Researcher: The target is a YdhG-like domain-containing protein from Mucilaginibacter.

Target sequence: MTIADHLNQQETARIPLMSELHRVILKNDTTVIATVGSMMGKQMILYTDRGSFKYGLAGSKDHITLHVLPIYGNALLHARYVELLPNAKLQKGCINFKNEAQMPLEIAAQLIADCAGIDMIAIRQNYLDKKKK

Starting nanobody, numbered sequentially along the chain: QVQLQESGGGLVQAGGSLRLSCAASGSTFGIWAMGWYRQAPGKEREFVATIFIEGGTDYADSVKGRFTISRDNAKNTVYLQMNSLKPEDTAVYYCAVALLGLLNKPGDADYWGQGTQVTVSS

Structure prediction before any mutation:
Amino acid sequence: MTIADHLNQQETARIPLMSELHRVILKNDTTVIATVGSMMGKQMILYTDRGSFKYGLAGSKDHITLHVLPIYGNALLHARYVELLPNAKLQKGCINFKNEAQMPLEIAAQLIADCAGIDMIAIRQNYLDKKKK
Amino acid sequence: QVQLQESGGGLVQAGGSLRLSCAASGSTFGIWAMGWYRQAPGKEREFVATIFIEGGTDYADSVKGRFTISRDNAKNTVYLQMNSLKPEDTAVYYCAVALLGLLNKPGDADYWGQGTQVTVSS
Repeated sequence: MTIADHLNQQETARIPLMSELHRVILKNDTTVIATVGSMMGKQMILYTDRGSFKYGLAGSKDHITLHVLPIYGNALLHARYVELLPNAKLQKGCINFKNEAQMPLEIAAQLIADCAGIDMIAIRQNYLDKKKK
Repeated sequence: QVQLQESGGGLVQAGGSLRLSCAASGSTFGIWAMGWYRQAPGKEREFVATIFIEGGTDYADSVKGRFTISRDNAKNTVYLQMNSLKPEDTAVYYCAVALLGLLNKPGDADYWGQGTQVTVSS
């Protein structure tokens, strides 16, 4: 299944914003590649850096979910986007929203740009190395 | 180091139920994904279920509707409620965790448990 095929299968009302968000993610984080895959029992667009999950973009019946692993475990980054996205529902690493008013594309671009420099593989490896020292 | 300790395995008749538990200890770092794999004799280790810290779940097609995964984040403990058990569910069940990532293939796991035997008699 291609990215375009997946997007075309979403609820009609969500296709434009999901398509723009897909473009924003690839533009602002050049370290990832996008594939259609399954996570949490749903087909979605998975963005991976060297095979490691970094972002996910999923549509549901009444909202869109953006999974952002870099804000999980980064309290400062998480707190920044709680303030910048007051109309979205931010969880520890997932952001739920219905429309562009709740997830302005400019803010989404800033979020992905801030995350682009975060190397999840290195963070994980550094944690594992510290436990051995 | 994270240590994983499974419990709850055993022998049960087909149609029965078991509840597996797995406690993660030794780390203060949060665990993004916790899950279960299983391995029957002569077969490769296969994915069973994963639960993410925010509550999302993923199941193998062969167990969907019969097994329920849950977790207690305060205790870093994952549970697998197995209902309507079949002889083909017989396997060693392994707890697995991923600190920062998915847990949908064996290479994703940062730590594995020692395994607990589940045997379903006909």

All structures and binding effects here come from computation, not measurement.

Would L100H in the binder's CDR3 change predicted binding?

Modeller: Yes, it is predicted to bind more weakly. L100 rests against the target's Y72 and the helical residues M120, I123 and R124. With histidine, no reliable pose emerges. A polar ring probably suits this largely hydrophobic patch less well, so we keep leucine.

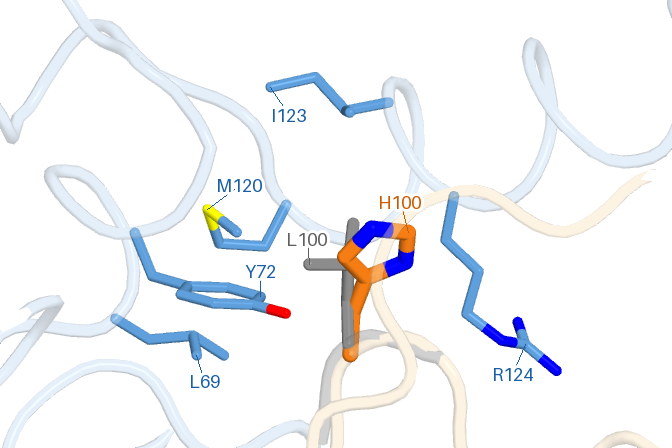
L100H, overlaid on the earlier pose near target Y72, M120, I123 and R124, with the old side chain gray, the new orange and target residues blue. Throughout, dashed lines are the polar contacts of just the one model drawn; some don't hold up in repeat predictions, and the text doesn't count them.

Researcher: Is the D110E mutant, also in CDR3, predicted to be the better binder?

Modeller: No, it is predicted worse. The binder's D110 forms a salt bridge with target R124. Glutamate keeps the charge but reaches one carbon further, and its placement on the target is uncertain. The pairing may depend on aspartate's shorter reach.

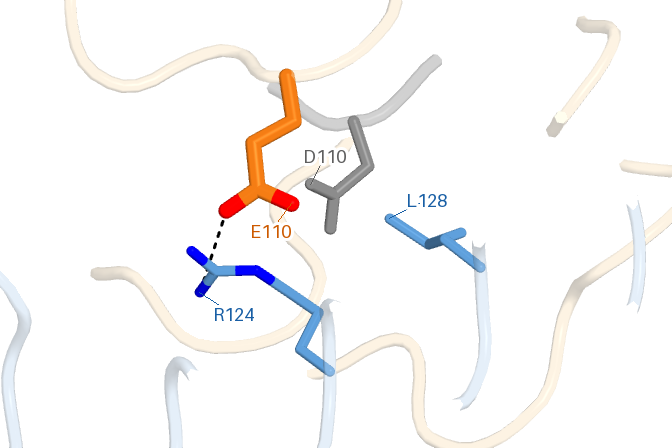
D110E beside target R124 and L128.

Researcher: Does D110N improve predicted binding?

Modeller: No, it makes predicted binding worse, again without a dependable pose. Asparagine matches aspartate's size but lacks the charge for a salt bridge with target R124. Both length and charge seem to matter, and D110 stays.

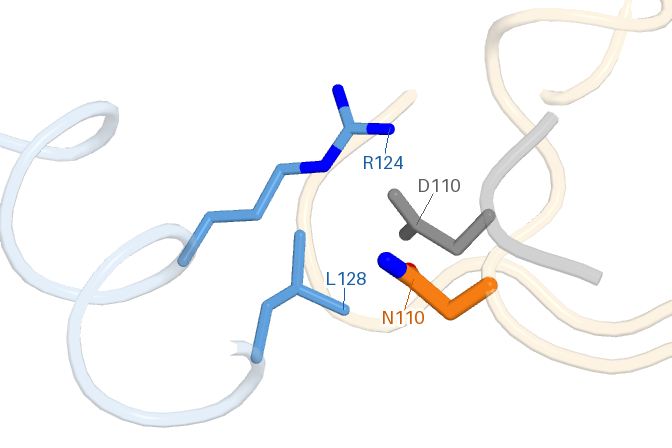
D110N beside target R124 and L128.

Researcher: Could W32Y in CDR1 cost the binder some grip?

Modeller: No, the modelled grip tightens. Tryptophan and tyrosine both lie against target L69 and Y72, so the contacts alone don't explain the gain. A smaller aromatic that retains a polar group may fit more comfortably. This mutant becomes the running best.

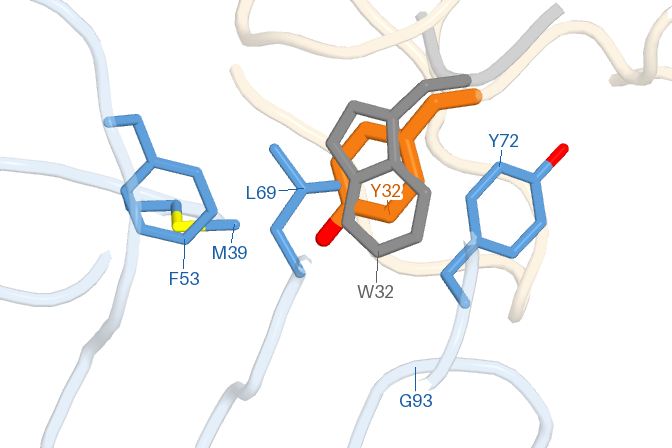
W32Y among target M39, F53, L69 and Y72.

Researcher: Does the neighbouring substitution I31L gain or lose affinity against that running best?

Modeller: It loses a great deal of predicted affinity. The binder's I31 hydrogen-bonds to target Y72 through its backbone, whereas the leucine mutant has no trustworthy pose. Leucine has the same backbone groups, so the cause is unclear, though loop shape may be involved.

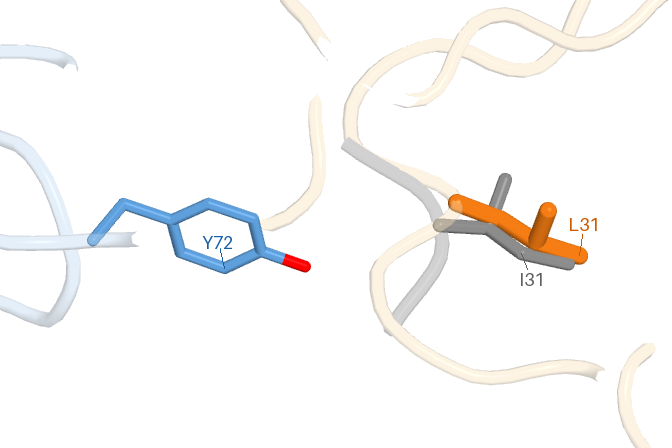
I31L, overlaid on the earlier pose near target Y72.

Researcher: In CDR2, does F52Y help or hurt?

Modeller: It helps, in the prediction. Phenylalanine touches target M39 and M40, while tyrosine touches only M40. Methionine is a good partner for aromatic rings, but no new contact accounts for the benefit of the hydroxyl. The running best now carries W32Y+F52Y.

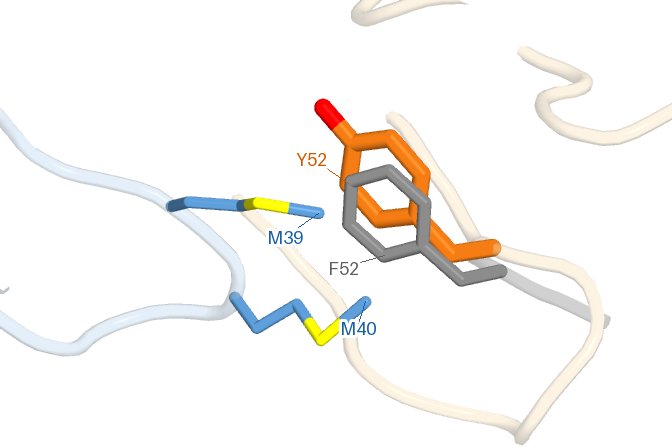
F52Y next to target M39 and M40.

Researcher: Would Y111E in CDR3 leave it binding any differently?

Modeller: No, predicted binding is essentially the same. Tyrosine lies against target L128 and D129 and hydrogen-bonds to the D129 backbone. Glutamate trades these for a salt bridge with target K131. Elsewhere, binder N104 gains a hydrogen bond to the target's S38 backbone, while binder T57 loses its backbone bond with target G41. The changes may cancel out, and the running best keeps tyrosine.

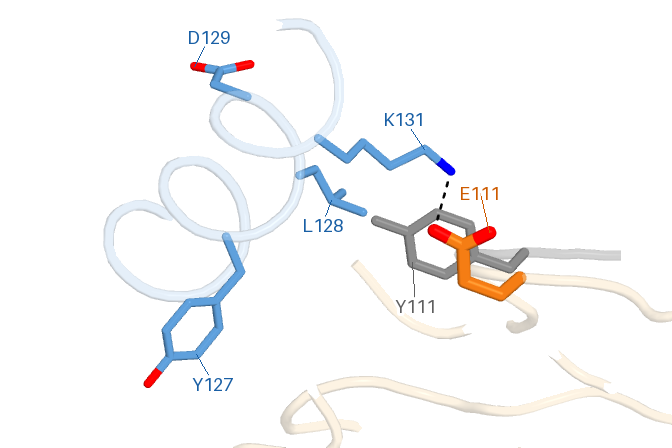
Y111E near target L128, D129 and K131.

Researcher: Is the D58N mutant, in CDR2, predicted to be better?

Modeller: No, it is predicted worse. The binder's D58 touches target M39 and M40 and hydrogen-bonds to the backbone of the M40 and G41 loop. Asparagine still touches that loop but loses both bonds, despite a new one from binder N104 to target S38. A carboxylate is probably the better acceptor for these backbone NH groups.

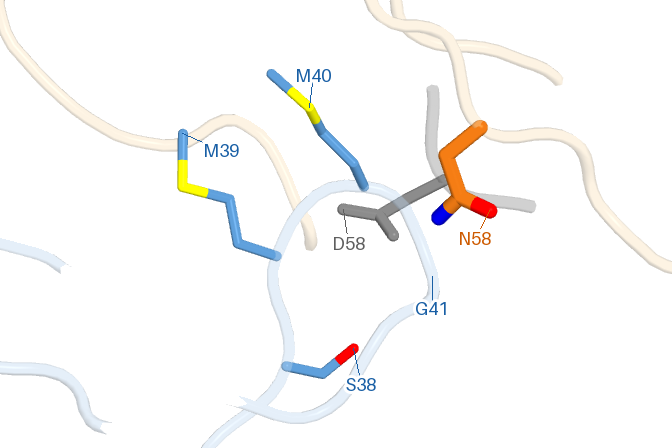
D58N beside target M39, M40 and G41.

Researcher: Back in CDR1, does I31R improve binding?

Modeller: No, predicted binding becomes far worse. No convincing pose emerges, so the fate of the backbone bond to target Y72 is unknown. As with leucine, the contacts offer no explanation, and isoleucine stays.

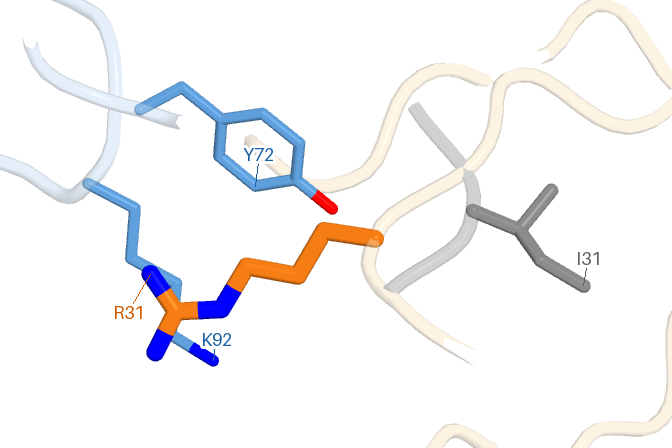
I31R, overlaid on the earlier pose near target Y72 and K92.

Researcher: Could D58K loosen the binder's grip?

Modeller: Yes, the modelled grip loosens sharply. Lysine only grazes target S38 and G41, and aspartate's hydrogen bonds are gone, although binder Y111 picks up contact with target K131. A long, positive side chain cannot accept bonds from backbone NH groups, which likely explains the drop.

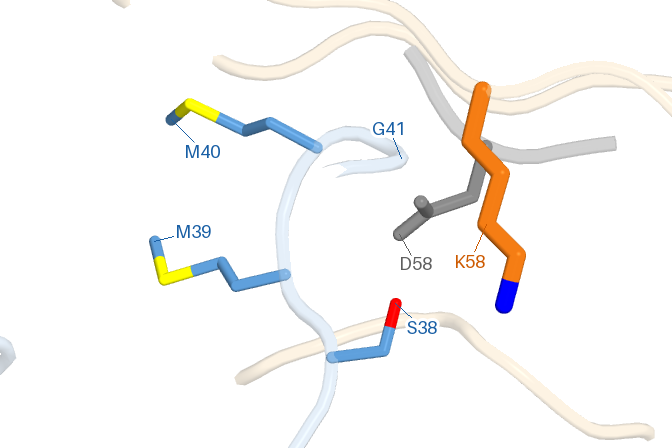
D58K near target S38, M40 and G41.

Researcher: Does the Y32F mutant gain or lose affinity?

Modeller: It loses heavily in predicted affinity. In the running best, binder Y32 reaches target M39, F53, L69 and Y72. Phenylalanine keeps only L69 and Y72, while binder G30 gains a backbone bond to Y72. Only the hydroxyl has been removed, so it may help seat the ring, even though it shows no hydrogen bond to the target.

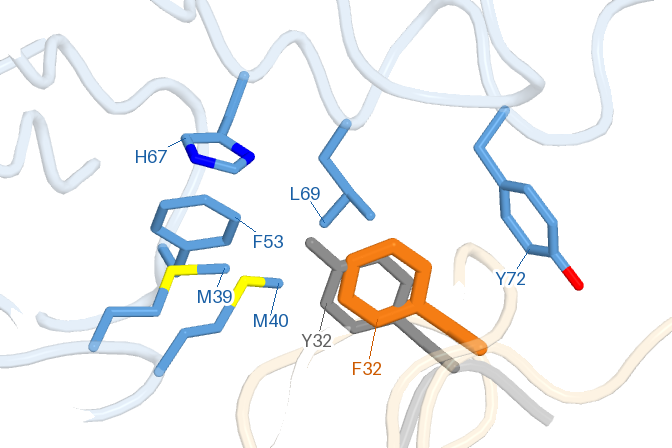
Y32F among target M39, F53, L69 and Y72.

Researcher: Does L100D help or hurt?

Modeller: It hurts badly, by the prediction. Leucine covers target Y72, M120, I123 and R124, whereas aspartate touches just L69 and M120 and forms no salt bridge with R124. Burying a charge is costly, and together with the histidine result this suggests the patch needs a nonpolar partner.

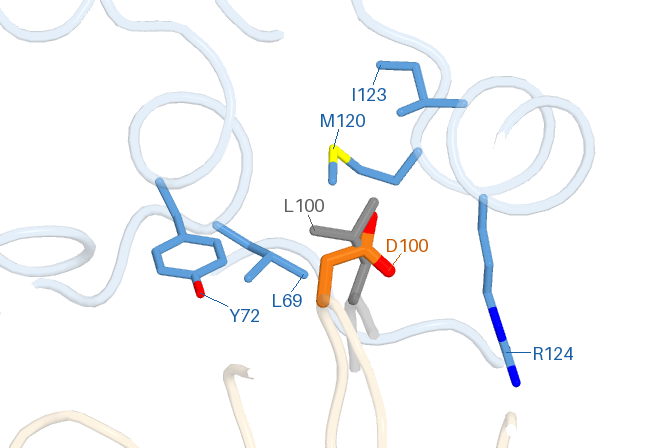
L100D among target L69, Y72, M120, I123 and R124.

Researcher: Would Y52W change how the running best binds?

Modeller: Yes, it is expected to bind much more weakly. Tryptophan keeps tyrosine's contact with target M40 and adds H67, but binder D58 loses its hydrogen bond to the M40 backbone. The bulkier ring may disturb that nearby anchor, so Y52 stays.

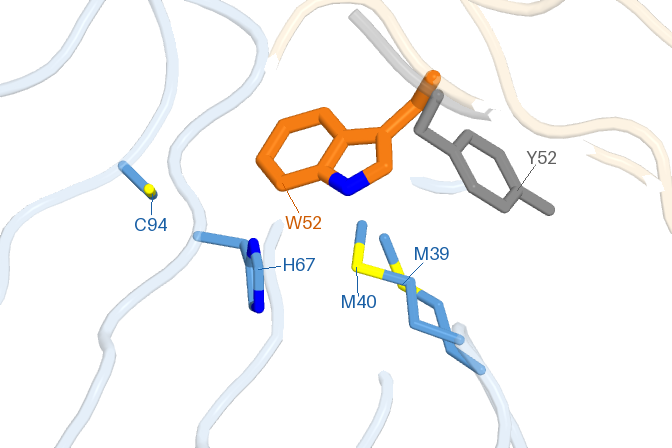
Y52W near target M40 and H67.

Researcher: Is the D58L mutant predicted to be the better binder?

Modeller: No, it is predicted far worse. Leucine merely brushes target G41, giving up aspartate's packing on M39 and M40 and both hydrogen bonds. Despite the methionines, this spot appears to be mainly about pairing with the target's backbone, as the asparagine and lysine results also suggest.

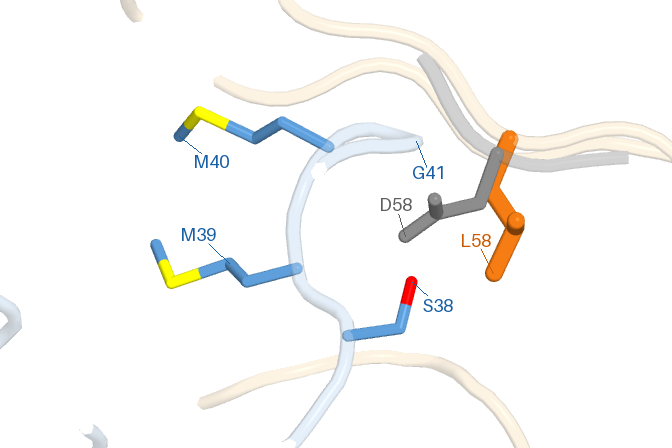
D58L beside target M39, M40 and G41.

Researcher: Does I31P improve binding?

Modeller: Yes, predicted binding improves. Proline makes only slight contact with target Y72, and the backbone hydrogen bond passes from binder position 31 to G30. Binder L100 also loses contact with target R124. Proline restricts the backbone and may hold CDR1 in a useful shape that the more flexible leucine and arginine do not. The running best becomes W32Y+F52Y+I31P.

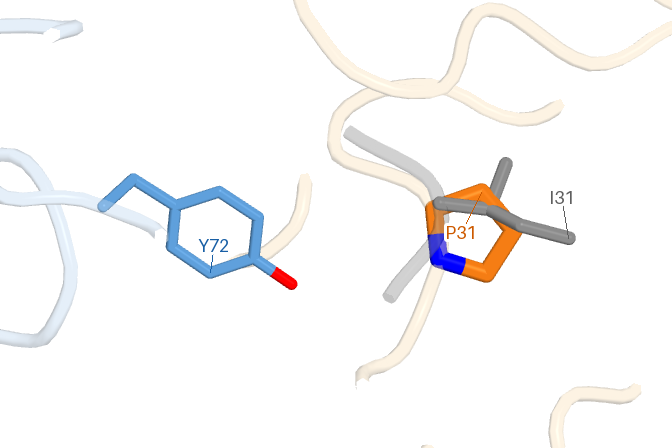
I31P next to target Y72.

Researcher: On this background, could Y111E cost the binder some grip?

Modeller: No, the modelled grip tightens. Tyrosine here touches only target L128. Glutamate lies against target Y127 and K131, hydrogen-bonding to the first and forming a salt bridge with the second. The binder's V2 and G107 gain backbone bonds to target Y127 and R124 respectively, and its F29 moves from Y127 to G73. Binder L100 also leaves Y127, and D110 leaves L128.

This substitution was neutral before, and the only sequence difference is I31P, so its value appears to depend on that proline. It is carried forward.

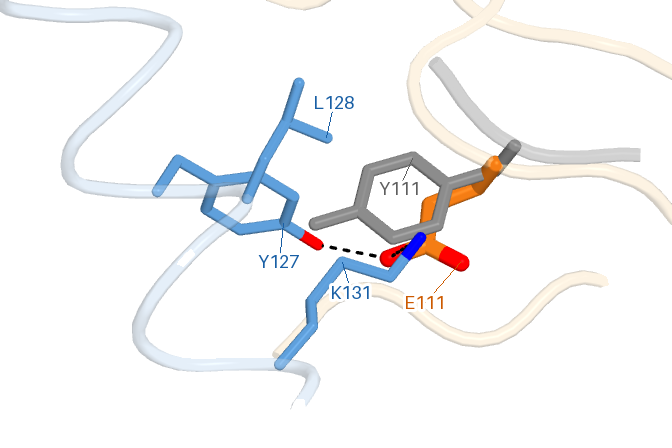
Y111E near target Y127, L128 and K131.

Researcher: Which design is best overall?

Modeller: I31P+W32Y+F52Y+Y111E, which is predicted to bind far better than the start and has a confidently modelled interface.

Final sequence: QVQLQESGGGLVQAGGSLRLSCAASGSTFGPYAMGWYRQAPGKEREFVATIYIEGGTDYADSVKGRFTISRDNAKNTVYLQMNSLKPEDTAVYYCAVALLGLLNKPGDADEWGQGTQVTVSS

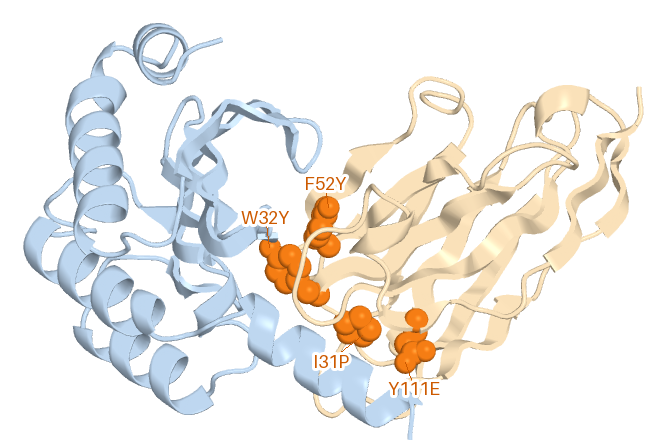
The final complex, with the target pale blue, the binder pale orange and side chains that differ from the start as orange spheres.

Researcher: What does this target want from a binder?

Modeller: The predictions favor hydrophobic packing flanked by well-placed acids. Binder L100 covers target Y72 and M120, tyrosine at 32 meets L69 and Y72, and tyrosine at 52 meets M40. Proline is preferred at 31, probably for loop shape.

Among the acids, binder D58 bonds to the target's M40 and G41 backbone, and D110 pairs with R124. With proline at 31, binder E111 usefully engages Y127 and K131. Binder E54 also bonds to the target backbone from K92 to C94, and L102 sits against M39 and F53, though neither was varied.

The predictions argue against polar or charged residues at binder position 100, leucine or arginine at 31, and replacing aspartate at 58 or 110, even with a close relative. At 32 and 52, they favor tyrosine over both phenylalanine and tryptophan.